Nanobody variants against a bacterial YopX domain protein

The starting design was a 117-residue nanobody (VHH) that sat across the strands and adjoining loops of its target, a bacterial YopX protein domain-containing protein. Every structure and every change in binding described here was computed, and none was measured in the lab.

Target sequence: MFSIWIEAEEWAEGEWDIYDDNTDVIVMFEDGSKWVASFYTYKNIQTLAEKNRQTGECLHGKYFWGSDMLLVDECSRIRIEEVIEHLIIQGDFELLFDKCDERNLDE

Starting nanobody: QLQLVESGGGLVQAGGSLRLSCTASGSTHRMGWFRQGPGKEREFVAVIKVNGDRTYYVDSVKGRFTISRDNAKNTLYLQMNSLKSEDTAVYYCAADRYGDPPDFQYWGKGTRVTVSS

In silico complex, binder last:
Amino acid sequence: MFSIWIEAEEWAEGEWDIYDDNTDVIVMFEDGSKWVASFYTYKNIQTLAEKNRQTGECLHGKYFWGSDMLLVDECSRIRIEEVIEHLIIQGDFELLFDKCDERNLDE
Amino acid sequence: QLQLVESGGGLVQAGGSLRLSCTASGSTHRMGWFRQGPGKEREFVAVIKVNGDRTYYVDSVKGRFTISRDNAKNTLYLQMNSLKSEDTAVYYCAADRYGDPPDFQYWGKGTRVTVSS
């Protein structure tokens, strides 16, 4: 069993567009481990590339990158949970999420 | 340890403008501004992510405040326009690194902004 923290839910007071947005997501398991990935909608990649063309990031939008990116049709809590559940069932979760607690404990 | 140093606070007349800066000693993922007014809990003001992927603002500052960052200088900015007396507070710079716990882990000591009428 897991719980999730979605960055956008803490900052968005009516401004979160689940169809054109991105958010960090932390998954917390009962054993205390925490795992992070970033969810982007397919539409948001195009929106950010167009913004970067004007503002200059990533060679003026010629490429785009993010840490541990997962692309989705919507960044809703429901869809994010569905994707996480599916990745766990498929055995792919640890390939796509980065584990953060062991780094802190070992240092 | 990541260190954050704010500057740019001061006394300003209502309706005026002020620009805050925060320099980080290393790379960050999210950087943001929080503020604490007299007798109040610290409140979120604005946040920006490393690639400019997203900015978020509390409603009371939308259209008046602009957050930005210069990654080459590891510096975060807050341009504050149309200042009101209710904006009077100590402004804190905050940051995390990718994969940190859900709360910001690194904080500056703050810079005071006073808006007089």

Numbering is sequential along each chain and follows no antibody scheme. At the start, the binder's Arg30, Lys49, Arg54 and Lys62 formed salt bridges with an acidic surface made of target Glu7, Glu15, Asp21 and Asp24. Binder Phe44, Val47, Tyr56 and Phe104 gathered around target Trp11, while Tyr98 and Pro102 in the CDR3 loop rested on target Val36 and Trp5, respectively. Each round edited the best design so far, called the parent.

Round 1 changed glycine 99 to isoleucine. The glycine had only grazed target Val36 and Cys100. With the parent as the baseline, the edit raised predicted affinity, and it was carried forward. In a shifted pose, Ile99 lay against target Asp101 and Glu102 and made a backbone hydrogen bond to target Lys34, while binder Tyr98 gained a hydrogen bond to target Asp24. A branched side chain probably helped by adding contact surface and restraining the loop.

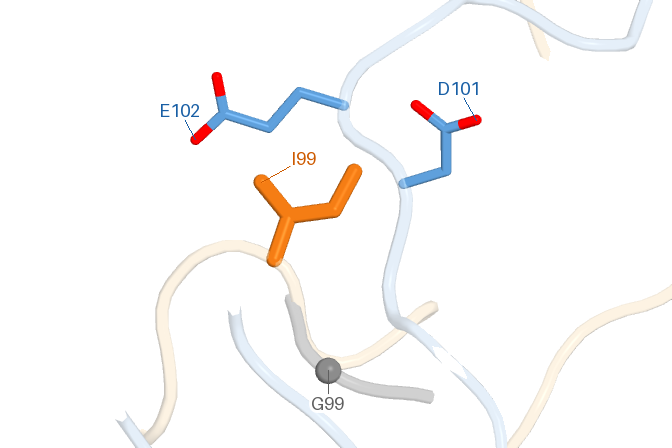
Glycine 99 to isoleucine near target Asp101 and Glu102, with the old binder laid onto the new pose, the old residue in gray, the new in orange and the target's in blue. These views use one predicted model apiece and draw its polar contacts as dashes; a bond that most other predictions lack is treated as absent in the text.

Round 2 changed proline 101, which rested on target Trp5, to serine. The variant was predicted to perform worse than the parent and was dropped. Ser101 only brushed target Ile26, the pose moved, and binder Tyr98 also came off Trp5. A small polar residue seemed a poor substitute for a rigid, nonpolar ring on this hydrophobic patch.

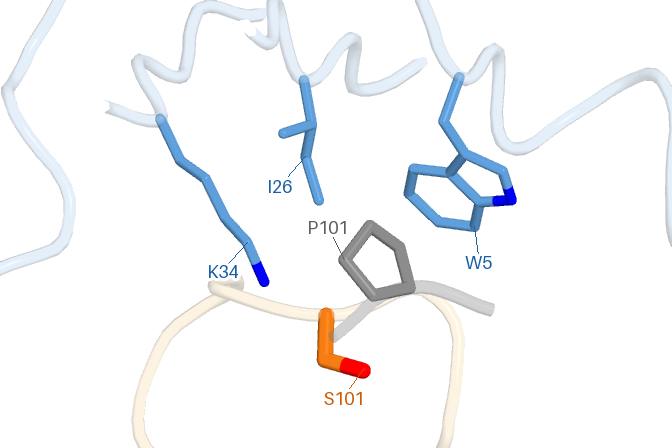
Proline 101 to serine, with target Trp5, Ile26 and Lys34.

Round 3 combined valine 47 to serine, lysine 49 to glutamine and tyrosine 98 to serine. On the target, the valine had touched Trp11, the lysine had engaged Glu7, Asn22 and Asp24, and the tyrosine had covered Trp5, Ile26 and Val36 while hydrogen bonding to Asp24. With these edits in place, predicted binding fell sharply. No reliable pose emerged. Losing a positive charge and much nonpolar surface was a plausible cause, though the blame could not be divided.

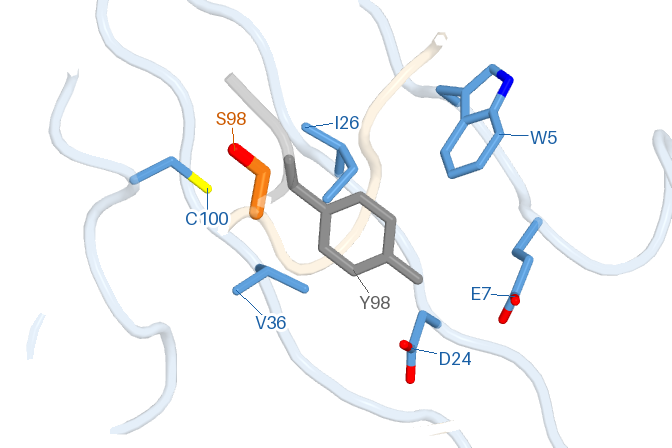
Tyrosine 98 to serine, overlaid on the parent's pose, with target Trp5, Asp24, Ile26 and Val36.

Round 4 changed asparagine 51 to isoleucine, arginine 54 to lysine and proline 101 to valine. The asparagine had hydrogen bonded to target Tyr40 and Ser67, the arginine had paired with target Asp21, and the proline had met target Trp5. Relative to the parent, the set lowered predicted affinity. In a shifted pose, Ile51 lay on target Trp65 and Gly66, Lys54 kept the salt bridge, and Val101 made little contact. The lost hydrogen bonds or the looser packing could have been responsible.

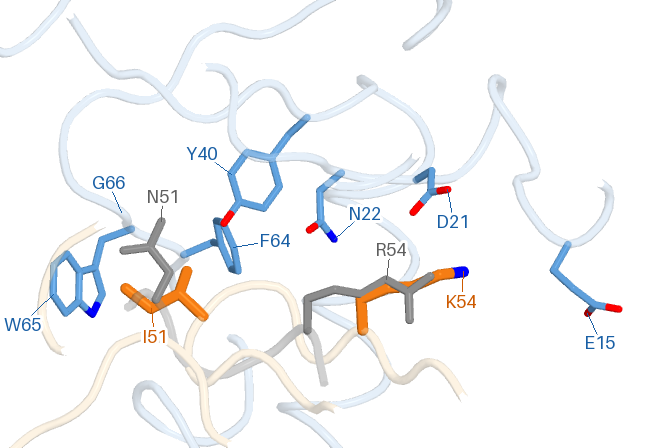
Asparagine 51 to isoleucine and arginine 54 to lysine, with target Asp21, Tyr40, Trp65 and Gly66.

Round 5 tried aspartate 53 to glycine, tyrosine 98 to arginine and isoleucine 99 to glycine. The aspartate had leaned on target Leu48, the tyrosine on the patch around target Ile26, and the isoleucine on target Asp101 and Glu102. This variant performed far worse than the parent in the prediction and could not be placed with confidence. Two glycines may have loosened the loops, and arginine may have suited the nonpolar patch poorly.

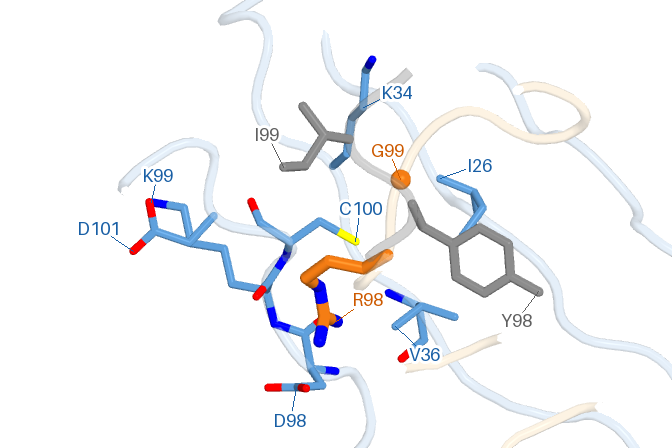
Tyrosine 98 to arginine and isoleucine 99 to glycine, overlaid on the parent's pose, with target Ile26, Lys34, Val36 and Asp101.

Round 6 changed lysine 49 to threonine, valine 50 to serine and tyrosine 98 to isoleucine. The lysine and tyrosine had both bonded to target Asp24, while the valine had scarcely reached target Ser67. With all three in place, computed binding dropped steeply, and the pose was uncertain. Isoleucine kept position 98 hydrophobic, but the set removed both a charge and a hydroxyl directed at Asp24, which may have mattered.

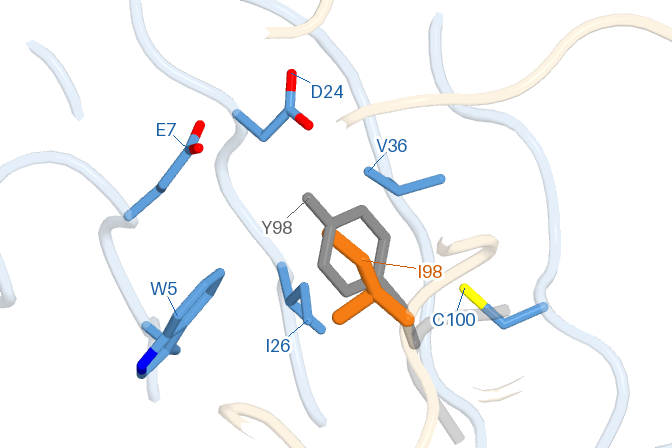
Tyrosine 98 to isoleucine, with target Trp5, Asp24, Ile26 and Val36.

Round 7 changed histidine 29, which touched target Val36, to tyrosine. Compared with the parent, the edit lowered predicted affinity and was not kept. Tyr29 hydrogen bonded to target Asp24, but the pose shifted: binder Val47 left target Trp11, and binder Lys49 lost its hydrogen bond to target Asn22. In this parent, the new bond apparently did not repay the losses elsewhere.

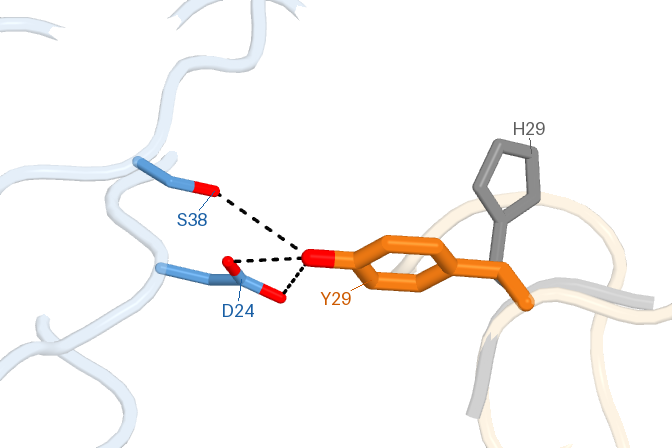
Histidine 29 to tyrosine, with the old binder laid onto the new pose beside target Asp24 and Ser38.

Round 8 changed phenylalanine 104 to tyrosine, at a position that by then only skimmed target Trp11. The variant was predicted to perform worse than the parent. Tyr104 found no lasting contact, and binder Asn51 lost its hydrogen bond to target Tyr40. The local contacts did not really explain the decline.

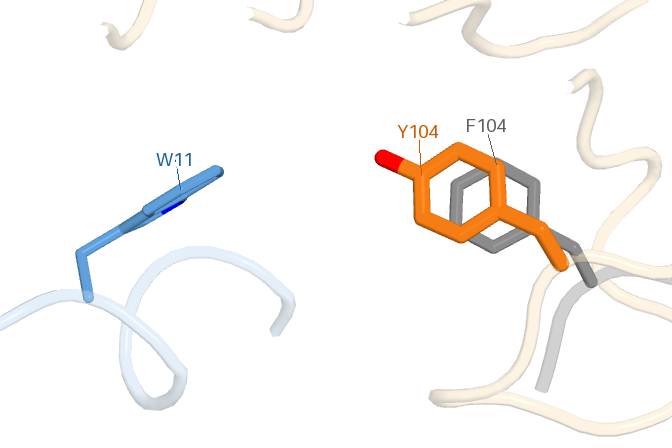
Phenylalanine 104 to tyrosine, with target Trp11.

Round 9 combined tyrosine 56 to isoleucine, tyrosine 98 to phenylalanine and proline 102 to methionine. Tyr56 had covered target Trp11 and Ala12, Tyr98 had bonded to target Asp24, and Pro102 had sat on target Trp5. With these edits, predicted binding fell a long way, leaving no trustworthy pose. Phenylalanine lacks the hydroxyl for that bond, but either accompanying edit could also have done the damage.

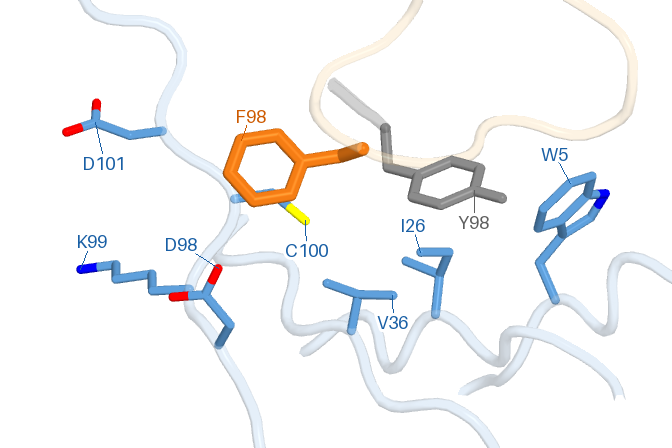
Tyrosine 98 to phenylalanine, overlaid on the parent's pose, with target Trp5, Ile26 and Val36.

Round 10, still working from the round 1 design, changed valine 47 to isoleucine and isoleucine 99 to valine. The former had touched target Trp11, and the latter target Lys34, Asp101 and Glu102. Against that baseline, the pair raised predicted affinity and gave the new parent. Ile47 stayed on Trp11, whereas Val99 only grazed target Cys100 and Asp101. The pose shifted, bringing binder Tyr56 into a hydrogen bond with target Glu7 and binder Asn51 onto target Trp65. The gain may have come from this reseating, with neither edit separately creditable.

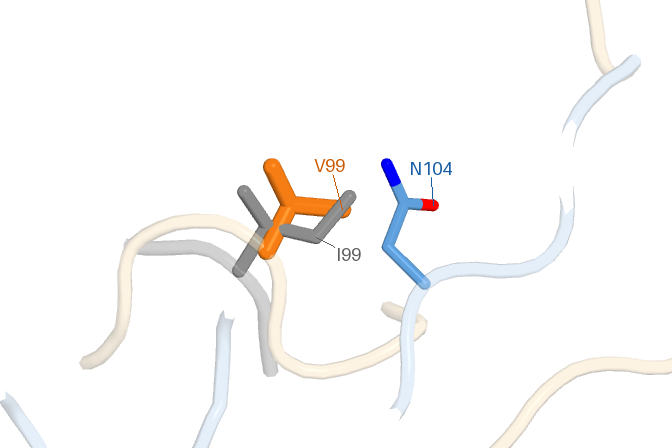
Isoleucine 99 to valine, with the old binder laid onto the new pose beside target Asn104.

Round 11 changed aspartate 100, which formed a salt bridge with target Lys34, to serine. The variant performed far worse than the parent in the model. Ser100 had no consistent partner, and the hydrogen bonds from binder Asn51, Arg54 and Tyr98 to target Tyr40, Glu15 and Asp24 disappeared. Such widespread losses from one edit suggested that the aspartate helped set this parent's pose, through its charge or the shape of the loop.

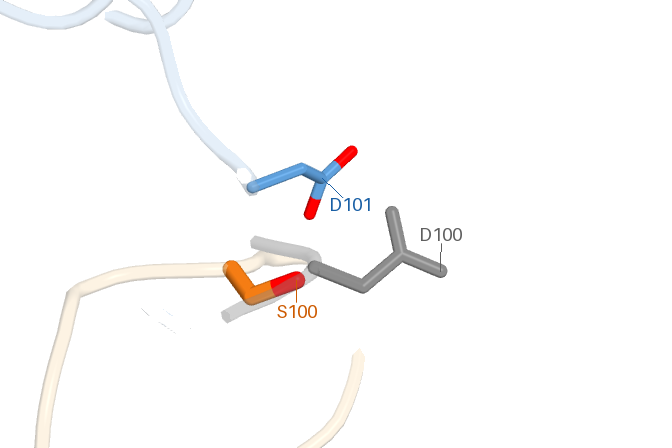
Aspartate 100 to serine, with the old binder laid onto the new pose beside target Asp101.

Round 12 changed aspartate 53 to methionine and arginine 97 to histidine. The aspartate had hydrogen bonded to target Tyr40 and touched Leu48, and the arginine had paired with target Glu107. With both edits in place, modelled binding fell. Met53 settled against target Leu48 and Phe64, and His97 against target Leu105. The added packing probably failed to make up for the polar interactions given away.

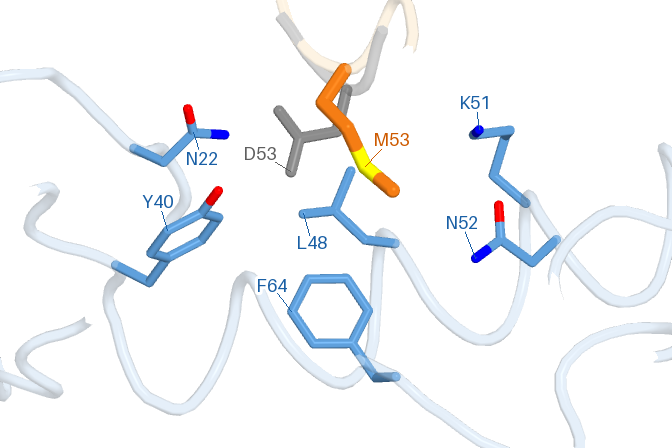
Aspartate 53 to methionine, with target Tyr40, Leu48 and Phe64.

Round 13 changed tyrosine 56 to serine. The tyrosine had spanned target Glu7, Ala8, Trp11 and Ala12, hydrogen bonding to Glu7. Relative to the parent, the edit lowered predicted affinity. Ser56 hardly reached Trp11, and despite new polar contacts elsewhere, it seemed too short to replace the ring's broad coverage.

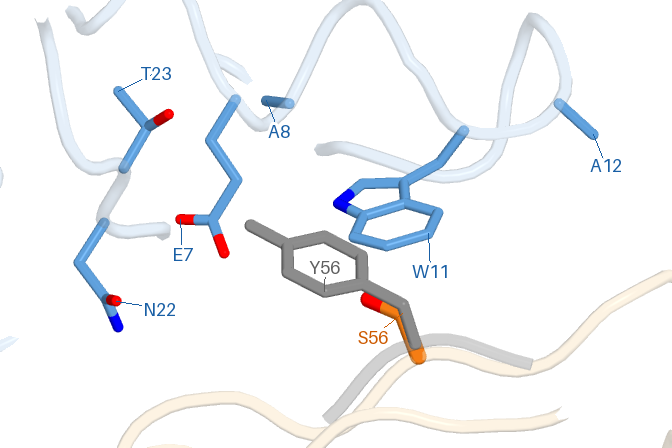
Tyrosine 56 to serine, with target Glu7, Ala8, Trp11 and Ala12.

Round 14 paired histidine 29 to serine with tyrosine 98 to valine. The histidine had no stable contact in this parent, while the tyrosine engaged target Asp24, Ile26 and Val36. The variant was predicted to perform far worse than the parent, and its placement was unreliable. Losing the tyrosine was the likelier cause, given its contacts, although that edit was not tested alone.

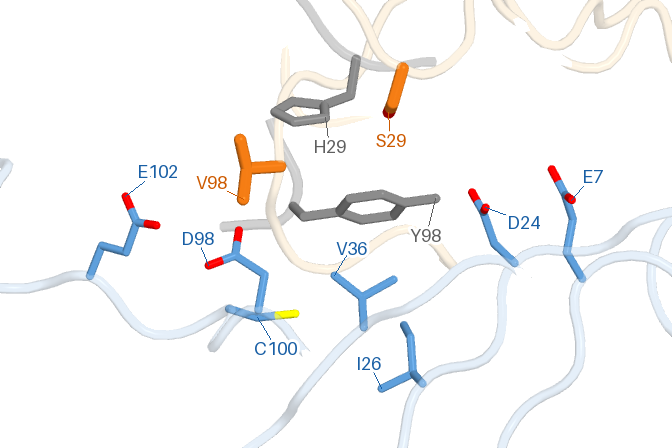
Tyrosine 98 to valine and histidine 29 to serine, with target Glu7, Asp24, Ile26 and Val36.

Round 15 changed arginine 54 to asparagine. The arginine had formed a salt bridge with target Asp21 and a hydrogen bond to the backbone of target Glu15. With this single edit, predicted binding fell sharply, and no dependable pose remained. Short, neutral asparagine presumably lacked both the reach and the charge for this acidic loop.

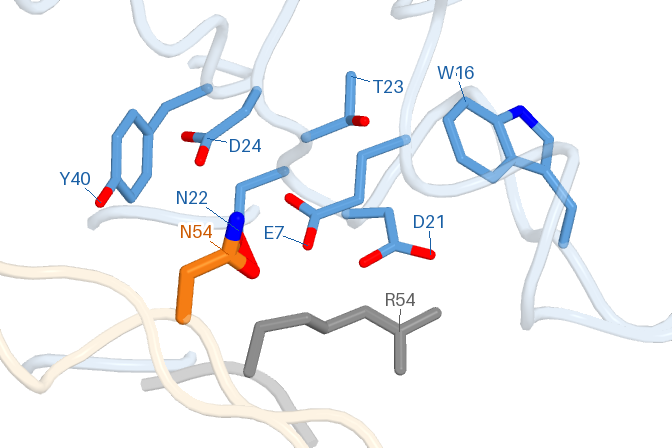
Arginine 54 to asparagine, with target Trp16, Asp21 and Asn22.

Round 16 changed aspartate 53 to leucine and proline 102 to leucine. The aspartate had contacted target Tyr40 and Leu48, and the proline target Trp5. With the parent as the baseline, the pair greatly lowered expected affinity. The pose was too uncertain to read. Leucine's side chain cannot hydrogen bond to Tyr40, which offered one explanation, but the CDR3 edit may have contributed.

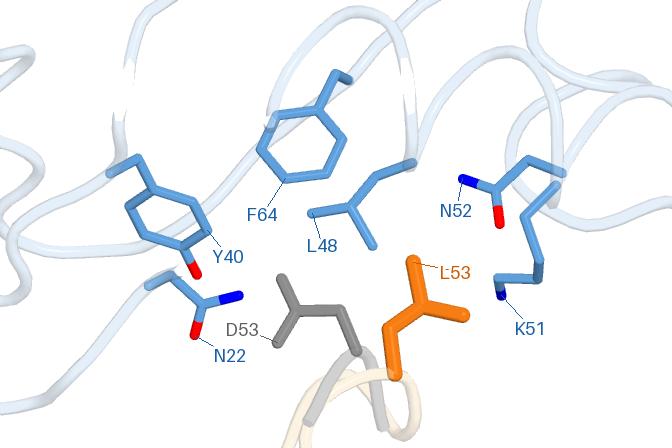
Aspartate 53 to leucine, overlaid on the parent's pose, with target Asn22, Tyr40 and Leu48.

Round 17 combined histidine 29 to tyrosine, isoleucine 47 to tryptophan and proline 102 to arginine. The histidine had lacked a regular partner, the isoleucine had touched target Trp11, and the proline target Trp5. The variant was predicted to perform far better than the parent and replaced it. In a shifted pose, Tyr29 hydrogen bonded to target Asp24, Trp47 covered target Glu7 and Trp11, and Arg102 lay along target Trp5 and Ile26, despite the like charge of target Lys34 nearby. The larger side chains probably filled the interface more completely, though none could be credited alone. Tyr29 by itself had hurt in round 7, so any benefit from it seemed to depend on its surroundings.

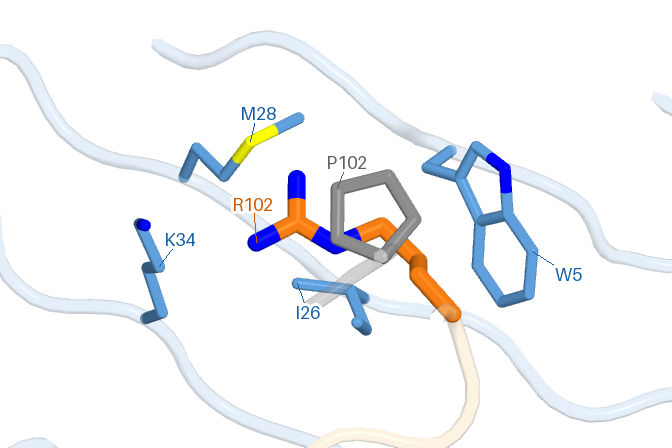
Proline 102 to arginine, with target Trp5, Ile26, Met28 and Lys34.

Round 18 changed aspartate 53 to isoleucine, tyrosine 56 to asparagine and proline 101 to isoleucine. On the target, the aspartate had bonded to Asn22 and Tyr40, the tyrosine had met Trp11, Ala12 and Glu15, and the proline had nestled among Trp5, Asp24, Ile26 and Val36. With these edits in place, computed binding fell heavily, and no convincing pose was found. Disturbing three well-engaged positions at once was the likely reason.

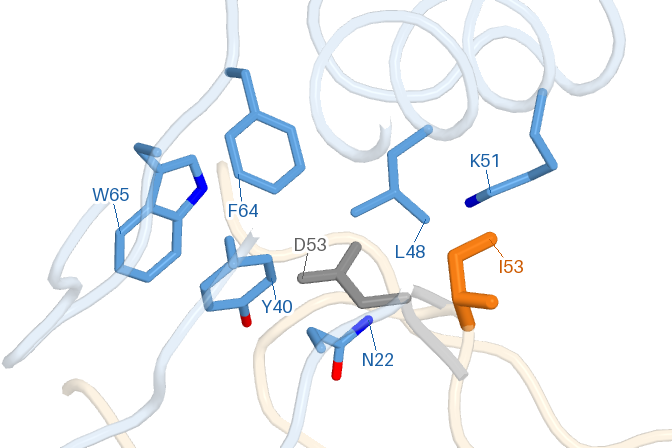
Aspartate 53 to isoleucine, with target Asn22, Tyr40 and Leu48.

The best design overall came from round 17 and was predicted to bind far better than the start, with a confidently modelled interface. It differed from the start by carrying Tyr29, Trp47, Val99 and Arg102.

Final nanobody: QLQLVESGGGLVQAGGSLRLSCTASGSTYRMGWFRQGPGKEREFVAWIKVNGDRTYYVDSVKGRFTISRDNAKNTLYLQMNSLKSEDTAVYYCAADRYVDPRDFQYWGKGTRVTVSS

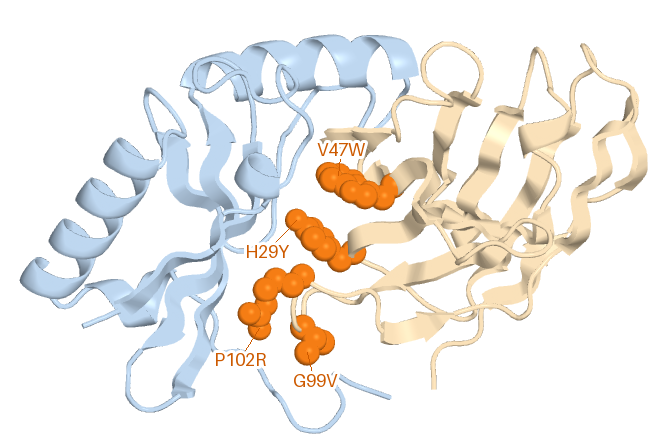
The whole final complex, with the target in pale blue, the binder in pale orange and the side chains that differ from the start as orange spheres.

Taken together, the predictions favored a binder that met this target's acidic residues with long, positive side chains: Arg54 at target Asp21, Lys49 at target Glu7 and Asp24, and the unedited Lys62 at target Glu15. They favored large aromatics at binder positions 47 and 56 around target Trp11, and Tyr98 and Pro101 over the target's exposed strands, where Tyr98 finally touched Val36 and hydrogen bonded to nearby Asp68. Every variant lacking Tyr98 fared far worse, although each carried other edits. A branched residue suited position 99, and Tyr29 and Arg102 were favored as a set with Trp47.

The predictions also favored keeping two binder aspartates: Asp53, which bonded to target Tyr40, and Asp100, although its salt bridge was not part of the final interface. The clearest things to avoid, each shown by a single edit, were short neutral polar residues at binder positions 54, 56, 100 and 101, and tyrosine at 104. Hydrophobic replacements at 53 also looked unfavorable, though they were seen only in combination with other edits.